Scientist: The target is RNA polymerase sigma factor sigV, from Eubacteriales.

Target sequence: MEELVRKAKQKDPEAFTELMRLHMQSMYKVARAYLSSDEDAADAVQETILTCYEKLPLLKHDKYFKTWMTKILMRKCCDILKSQKVIDFNGKTAEQGACDKSFEELEWKEVIGLLDEKYRLIMVLYYVEGFQTGEIAQILDMNENTVRTRLKRGKEQMQDVYVKKSGRRKPHGRKTGVAAKAAGRGGNSGSRMEKG

Starting minibinder sequence: SDEVINELMKFYISLGLQIYGPIDKIREEGAREGWSPARVQAMIGKVERKYKPKMKLVILLAMAYMNGEVTDAQARELREEIKAL

Predicted structure:
């Protein structure tokens, strides 16, 4: 990976092509966690690739390429969302029109889509893309303690959504967990506290 | 297959090289000739409008292929249609 990044920094077209190919799926997953359409995700990914081509020689440490690229992608996604929020300012609350698909085909996307927007991206970055909380803090330009707190709340909301989704025809699984194990002291090094 | 994605990304990058080379030349010539920033930006905008829509279609095609929405043959056919635009 670092050798490929080094060659791409020198404007080697084959190296840059391979580097983008290896990260295409990652960029798509992150973009779709934040943007509601493939068209918007394609815009964000395109602008990210173009920016990477222009600015990759400025990357100081080749091993941080994925974090660096993902930060660029998030800025492009945020720019797209800002333009869309102007249209929604008319006092419309954030109700979502759910897209109905077969349970197996869209289970993950549907569950992710039901999370509050501020948790959705952090959950994808941590659980799907495998970034550490410090990296997520850099990508999202926020305090790492805030990342930890939002991960905790996002995990709790995911559990609630999953229980509701699993029993959507009838609530028949185990009880909603009764916040019961929300106080679990399993505290890993990433134990989280919400902080605004 | 990996071969199809590699073909699409090579095509995407070839289009990108058509945008960056001219933009670099526009900026170099503008600095040398003392062109106004507005003139430089207008000329850059022409290059971007010519190529960015085609590049976006290649990204959308790559996404559709990775999601299993098109076959290898369909992806290659659509690539040729995009190239012809």
């Amino acid at each position: 990976m670092e050798e490929l990044v080094r060659k791409a920094k020198q404007k080697d077209p084959e190296a840059f092509t391979e580097l983008m190919r290896l990260h295409m799926q990652s960029m798509y997953k992150v973009a779709r966690a934040y943007l509601s359409s493939d068209e918007d995700a394609a815009d964000a990914v395109q602008e990210t690739i173009l920016t990477c081509y222009e600015k990759l020689p400025l990357l100081k440490h080749d091993k941080y390429f994925k974090t660096w690229m993902t930060k660029i992608l998030m800025r492009k996604c945020c720019d797209i969302l800002k333009s869309q929020k102007v249209i929604d300012f008319n006092g419309k609350t954030a109700e979502q029109g759910a897209c109905d698909k077969s349970f197996e085909e869209l289970e993950w996307k549907e569950v992710i889509g039901l999370l509050d927007e501020k948790y959705r991206l952090i959950m994808v970055l941590y659980y799907v893309e495998g970034f550490q909380t410090g990296e997520i803090a850099q990508i999202l330009d926020m305090n790492e303690n805030t990342v930890r707190t939002r991960l905790k709340r996002g995990k709790e909301q995911m559990q609630d959504v999953y229980v509701k989704k699993s029993g959507r025809r009838k609530p028949h699984g185990r009880k909603t967990g009764v916040a019961a194990k929300a106080a679990g002291r399993g505290g890993n090094s990433g134990s989280r506290m919400e902080k605004g | 297959s990996d071969e199809v994605i590699n073909e699409l990304m090579k095509f995407y990058i070839s289009l990108g090289l058509q945008i960056y080379g001219p933009i670099d030349k526009i900026r170099e010539e503008g600095a040398r000739e003392g062109w106004s920033p507005a003139r430089v930006q207008a000329m850059i905008g022409k290059v971007e409008r010519k190529y960015k829509p085609k590049m976006k279609l290649v990204i959308l095609l790559a996404m559709a292929y990775m999601n299993g929405e098109v076959t290898d043959a369909q992806a290659r056919e659509l690539r040729e249609e995009i190239k012809a635009l």

Colleague: All structures and binding effects here are computed estimates, untested by experiment.

Scientist: Is changing the binder's tyrosine 20 to serine neutral for binding?

Colleague: No, it's predicted to be detrimental. Tyr20, on the binder's first helix, rests against target Leu50 and Tyr53. Serine probably cannot cover that hydrophobic surface, though this variant has no reliable pose to inspect. The starting design remains the current lead.

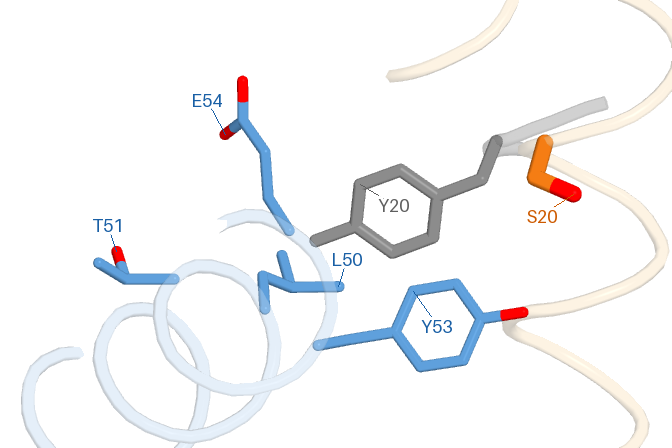
Tyrosine 20 to serine, with the old side chain gray, the new one orange, and target residues including Leu50 and Tyr53 blue. Dashes in these pictures mark polar contacts in a single prediction; some don't hold up in repeat predictions, and the text doesn't count them.

Scientist: Does leucine 60 to glycine make binding tighter or looser?

Colleague: Looser, by prediction, so leucine stays. On the second helix, Leu60 lies against target Asp38, Glu39 and Ala42. The variant's placement is uncertain, but glycine removes the side chain and tends to destabilize helices, and either could matter.

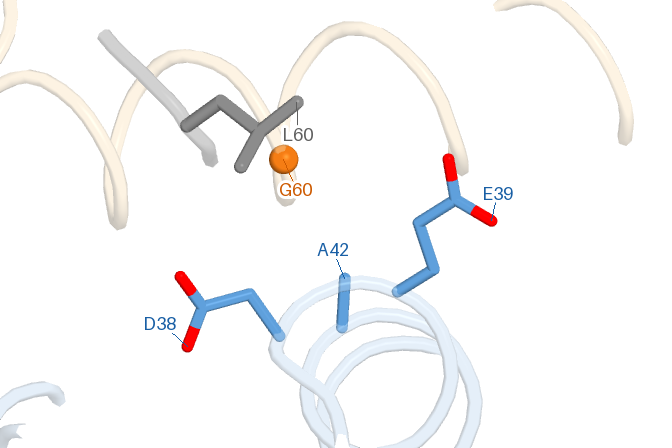
Leucine 60 to glycine, beside target Asp38, Glu39 and Ala42.

Scientist: Say whether methionine 63 to phenylalanine hurts or helps.

Colleague: It helps predicted binding greatly. Met63, on the second helix, touches target Tyr28, Ala41, Ala42 and Val45. Phenylalanine keeps those contacts and adds Asp38, although binder Lys56 loses a backbone hydrogen bond with target Gln46. A rigid ring probably fills this mostly nonpolar patch better than a flexible chain. This variant becomes the current lead.

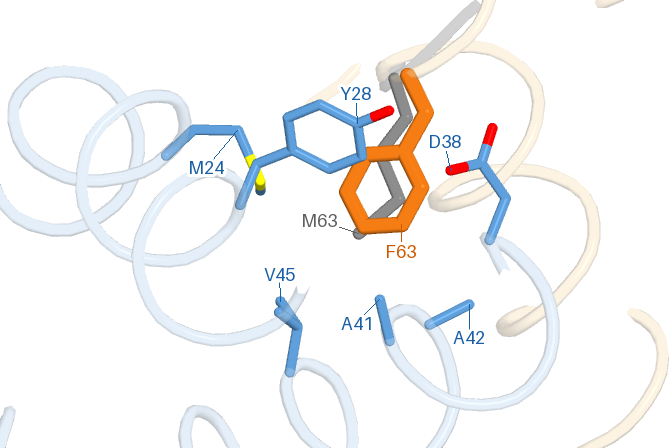
Methionine 63 to phenylalanine, among target Tyr28, Asp38, Ala41, Ala42 and Val45.

Scientist: What would you expect from lysine 52 to arginine?

Colleague: Expect roughly unchanged binding. Either second-helix residue makes a salt bridge with target Glu47 and a backbone hydrogen bond with Gln46, so either positive charge seems to serve. Packing against Gln46 goes, as does binder Leu17's contact with target Pro13. Lysine stays.

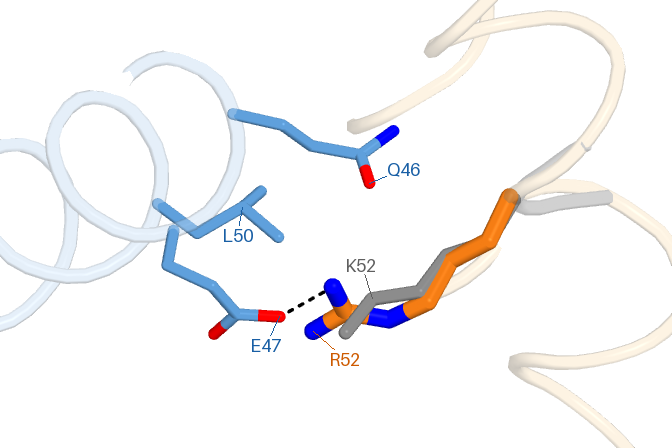
Lysine 52 to arginine, near target Gln46, Glu47 and Leu50.

Scientist: Is phenylalanine 63 to tryptophan a neutral substitution?

Colleague: No, modelled binding weakens. Tryptophan gains target Met24 but loses Asp38, and binder Ile59 also reaches Met24. The contacts alone don't explain the decline; perhaps the larger ring fits less comfortably. Phenylalanine is kept.

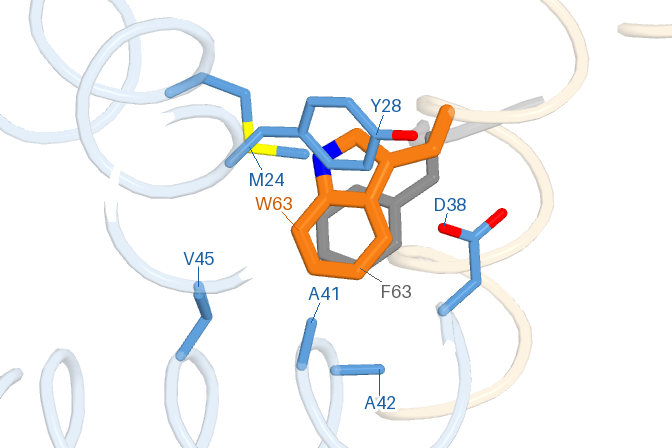
Phenylalanine 63 to tryptophan, among target Met24, Tyr28, Asp38 and Val45.

Scientist: With aspartate 2 to glycine and phenylalanine 63 to leucine together, is binding tighter or looser?

Colleague: Far looser in the prediction, so neither is kept. Asp2, early in the first helix, only grazes target Arg21, whereas Phe63 sits against the patch around target Tyr28 and Val45. Losing the ring is the likelier cause, but the substitutions come together and give no dependable pose.

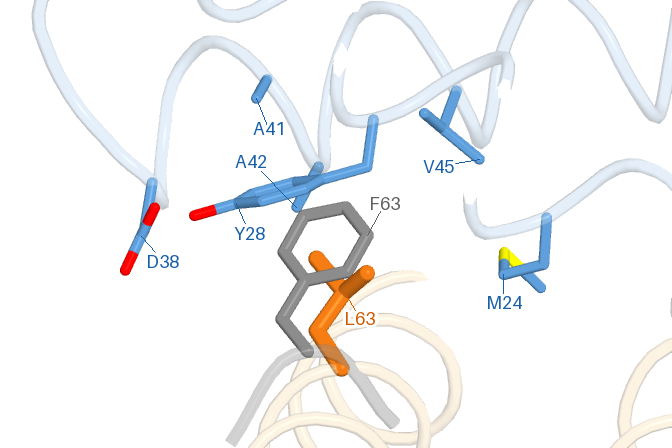
Phenylalanine 63 to leucine, beside target Tyr28, Ala42 and Val45.

Scientist: Does lysine 56 to tyrosine hurt or help?

Colleague: It hurts computed binding badly. Lys56, on the second helix, forms salt bridges with target Glu39 and Asp43 and touches Ala42. Tyrosine still meets Ala42 and Asp43 and hydrogen-bonds to Glu39's backbone, but the bridges vanish. A bulky ring may suit this acidic spot poorly. Lysine stays.

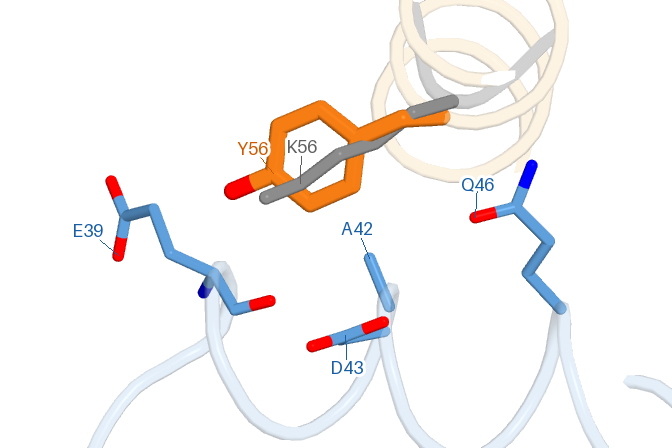
Lysine 56 to tyrosine, facing target Glu39, Ala42 and Asp43.

Scientist: What should I expect from lysine 56 to glutamine?

Colleague: Expect much weaker binding. Glutamine leaves target Glu39, Ala42 and Asp43 and touches only Gln46. Elsewhere, binder Tyr12 gains target Gln46, while binder Leu17 loses target Pro13. Giving up both the salt bridges and the packing around them probably accounts for the cost. The current lead stands.

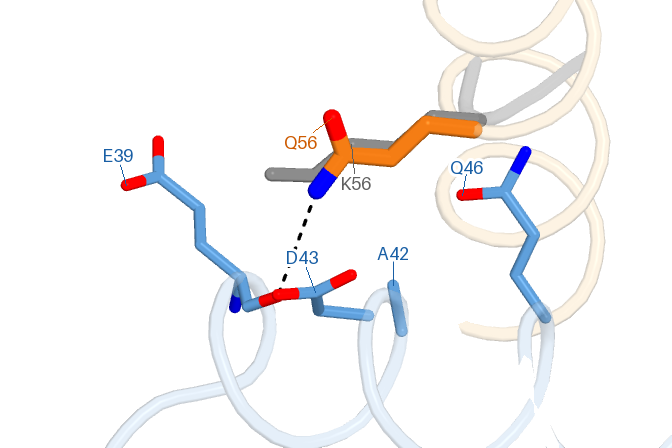
Lysine 56 to glutamine, near target Glu39, Asp43 and Gln46.

Scientist: Is asparagine 6 to tyrosine, combined with isoleucine 59 to leucine, neutral?

Colleague: No, it's predicted to be beneficial. On the first helix, Tyr6 keeps asparagine's contact with target Arg21 and adds Thr17 and Glu18. On the second, Leu59 keeps target Ala42 and Val45 and adds Met24 and Gln46. Binder Tyr12 gains a hydrogen bond to Gln46, and a backbone hydrogen bond with that residue passes from binder Lys52 to Lys56. Broader coverage plausibly helps, though neither substitution can take sole credit. Both enter the current lead.

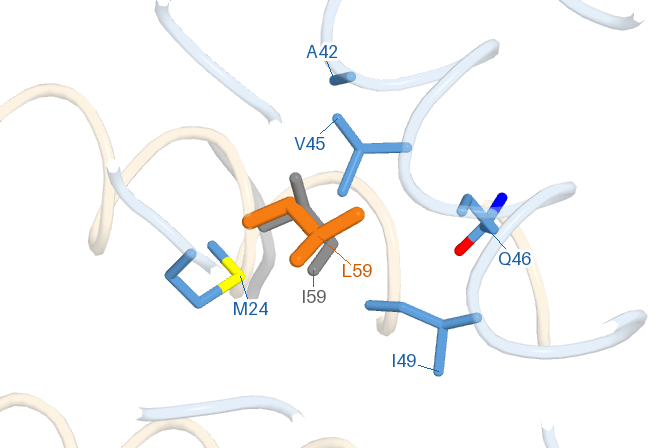
Isoleucine 59 to leucine, among target Met24, Ala42, Val45 and Gln46.

Scientist: Does the asparagine 67 to lysine variant bind more tightly or more loosely?

Colleague: Neither; it's predicted to bind about as well. Asn67, on the second helix, touches and hydrogen-bonds to target Tyr28. Lysine instead forms a salt bridge with target Asp38 but approaches the positive Arg32. Target Glu39 also loses its bridge to binder Lys56 and its contact with binder Leu60. Gains and losses may cancel, and asparagine stays.

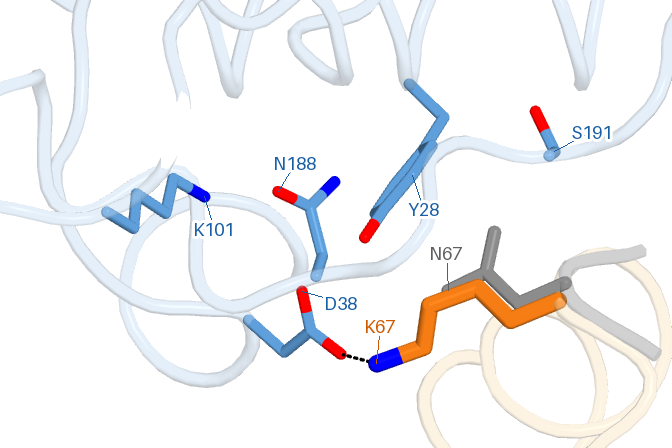
Asparagine 67 to lysine, near target Tyr28 and Asp38.

Scientist: Say whether isoleucine 5 to valine plus phenylalanine 63 to asparagine hurts or helps.

Colleague: The pair hurts predicted binding severely. First-helix Val5 still touches target Arg21, but Asn63 retains only Tyr28 from the ring's target patch, and binder Met66 and Asn67 lose their hold on that tyrosine. This points toward the small, polar Asn63 without isolating it. Neither is kept.

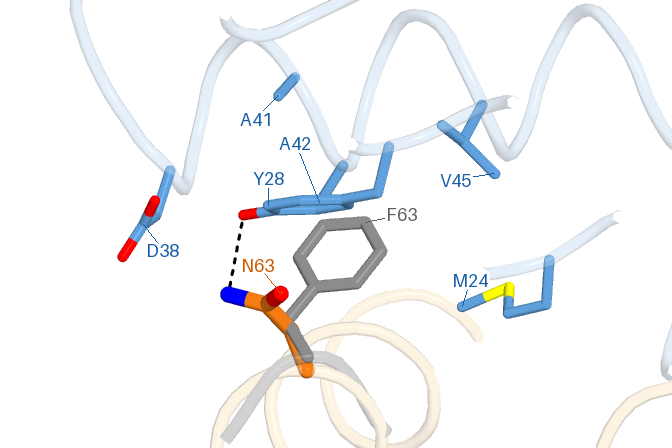
Phenylalanine 63 to asparagine, among target Met24, Tyr28 and Val45.

Scientist: What would lysine 10 to tyrosine do?

Colleague: Expect about the same binding. Lys10, on the first helix, just brushes target Thr17. Tyrosine makes fuller contact there, apparently too little to matter, so the current lead keeps lysine.

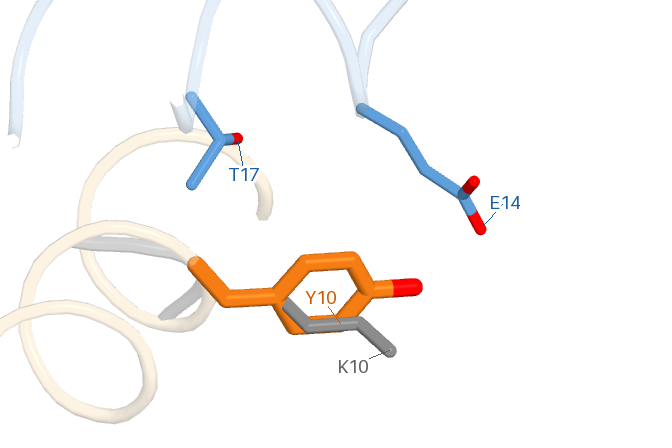
Lysine 10 to tyrosine, beside target Glu14 and Thr17.

Scientist: Is tyrosine 6 to threonine with phenylalanine 63 to proline neutral?

Colleague: No, it's computed to be highly detrimental, and both are dropped. The pair removes one ring from target Thr17, Glu18 and Arg21 and another from the Tyr28 patch. Proline may also distort the second helix, since it cannot donate a backbone hydrogen bond. No trustworthy pose emerges, and the effects can't be separated.

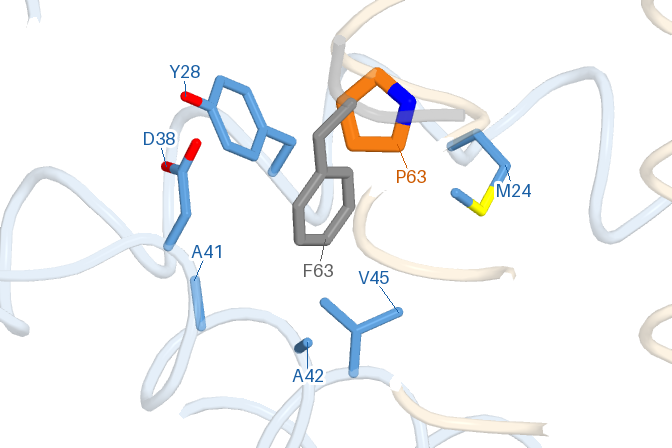
Phenylalanine 63 to proline, overlaid on the earlier design's pose beside target Tyr28, Ala42 and Val45.

Scientist: Do methionine 55 to tyrosine and glutamate 69 to lysine together tighten or loosen binding?

Colleague: They loosen predicted binding sharply. Second-helix residue 55 only skims target Gln46 in either form, and loop residue 69 has no lasting target contact with either charge. Binder Tyr12 and Lys56 lose their hydrogen bonds with Gln46, but the contacts don't clearly explain so large a drop. Neither carries forward.

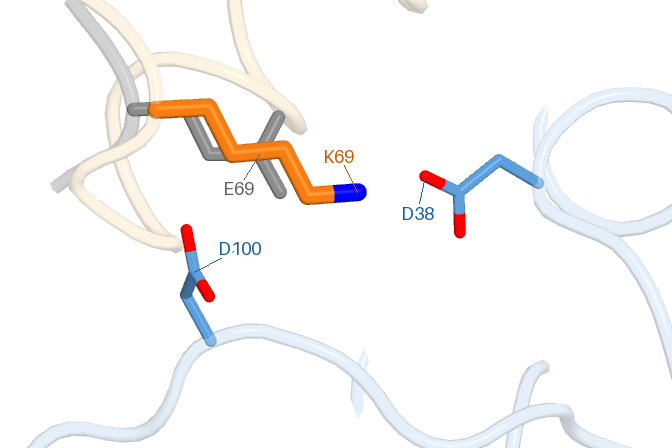
Glutamate 69 to lysine, with target Asp38 and Asp100.

Scientist: Does glycine 16 to leucine hurt or help?

Colleague: It helps modelled binding. Gly16, on the first helix, makes no consistent contact, while leucine reaches target Leu50 and Tyr53. Target Glu54 also gains contact with binder Tyr20 and a salt bridge with binder Arg27. Leucine probably fills a hydrophobic gap and may steady the helix. It joins the current lead.

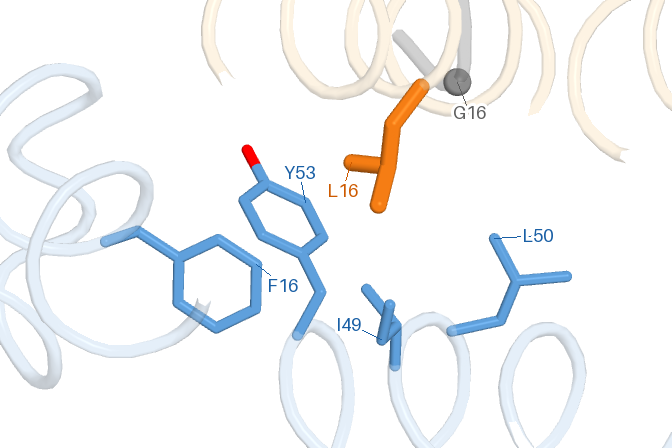
Glycine 16 to leucine, facing target Phe16, Ile49, Leu50 and Tyr53.

Scientist: What would you expect from tyrosine 12 to isoleucine?

Colleague: Expect little change in binding. First-helix Tyr12 lies against target Gln46 and Ile49 and hydrogen-bonds to the former. Isoleucine only grazes target Met24 and Ile49. However, binder Met9 gains target Thr17 and Met20, and binder Leu16 gains Ile49, so neighbours may compensate. Tyrosine stays.

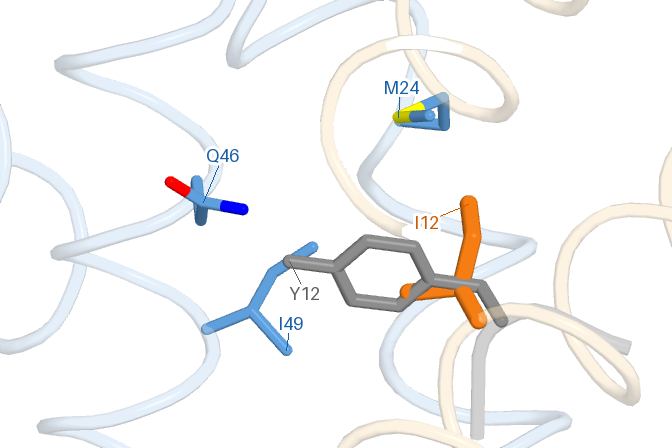
Tyrosine 12 to isoleucine, near target Met24, Gln46 and Ile49.

Scientist: Is isoleucine 19 to methionine neutral?

Colleague: No, predicted binding improves. Ile19, on the first helix, has no stable target contact. Methionine reaches target Leu50, which binder Lys52 stops touching. The longer, unbranched chain probably covers that leucine more effectively. This variant becomes the current lead.

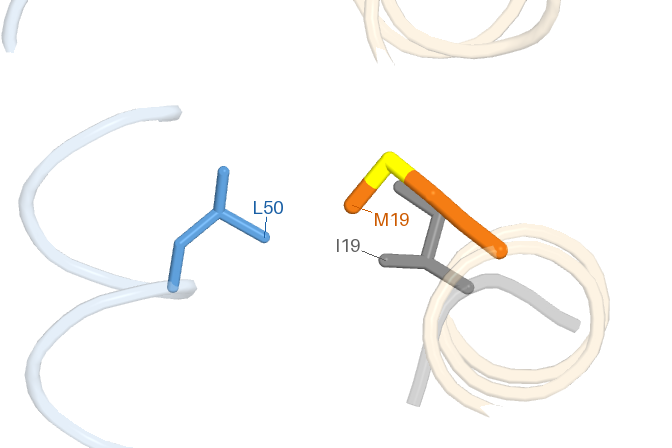
Isoleucine 19 to methionine, beside target Leu50.

Scientist: Does lysine 56 to isoleucine give tighter or looser binding?

Colleague: Neither; computed binding is about the same, and lysine stays. Isoleucine gives up the salt bridges, and binder Leu60 loses target Glu39, but the new side chain nestles against target Ala42, Asp43 and Gln46. Charge therefore seems dispensable in this background. Compact nonpolar packing may compensate in a way that bulky tyrosine and polar glutamine don't in the earlier lead.

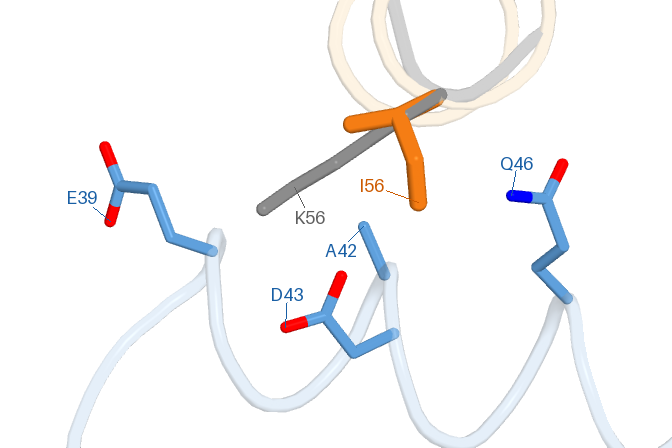
Lysine 56 to isoleucine, facing target Glu39, Ala42, Asp43 and Gln46.

Scientist: Which design ranks best overall?

Colleague: The one carrying Tyr6, Leu16, Met19, Leu59 and Phe63. It is predicted to bind far better than the start, with a confidently modelled interface.

Its sequence: SDEVIYELMKFYISLLLQMYGPIDKIREEGAREGWSPARVQAMIGKVERKYKPKMKLVLLLAFAYMNGEVTDAQARELREEIKAL

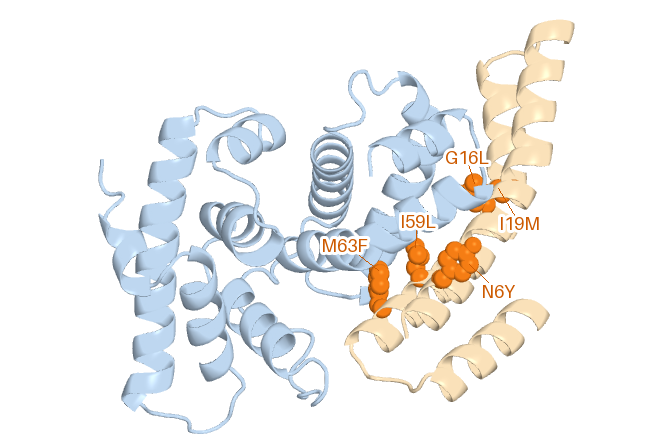
The final complex, with the target pale blue, the binder pale orange, and side chains that differ from the start as orange spheres.

Scientist: What does this target want from a binder?

Colleague: The predictions favor well-fitted hydrophobic side chains on both helices. Binder position 63 stands out: phenylalanine beats methionine and tryptophan against target Tyr28, Ala41, Ala42 and Val45. Around target Leu50 and Tyr53, they favor leucine at binder position 16, methionine at 19 and tyrosine at 20. Binder Tyr6 and Leu59 are favored as a pair, and Leu60 is worth keeping.

The target's acidic residues pair with positive binder side chains: Glu54 with Arg27, Glu47 with lysine or arginine at 52, and Glu39 and Asp43 with Lys56, although isoleucine serves about as well there. Binder positions 10, 12 and 67 tolerate the substitutions tried.

The predictions disfavor serine at 20, glycine at 60, and tyrosine or glutamine at 56. They also argue against Tyr55 combined with Lys69, and against leucine, asparagine or proline at 63, though each of those appears only alongside another substitution.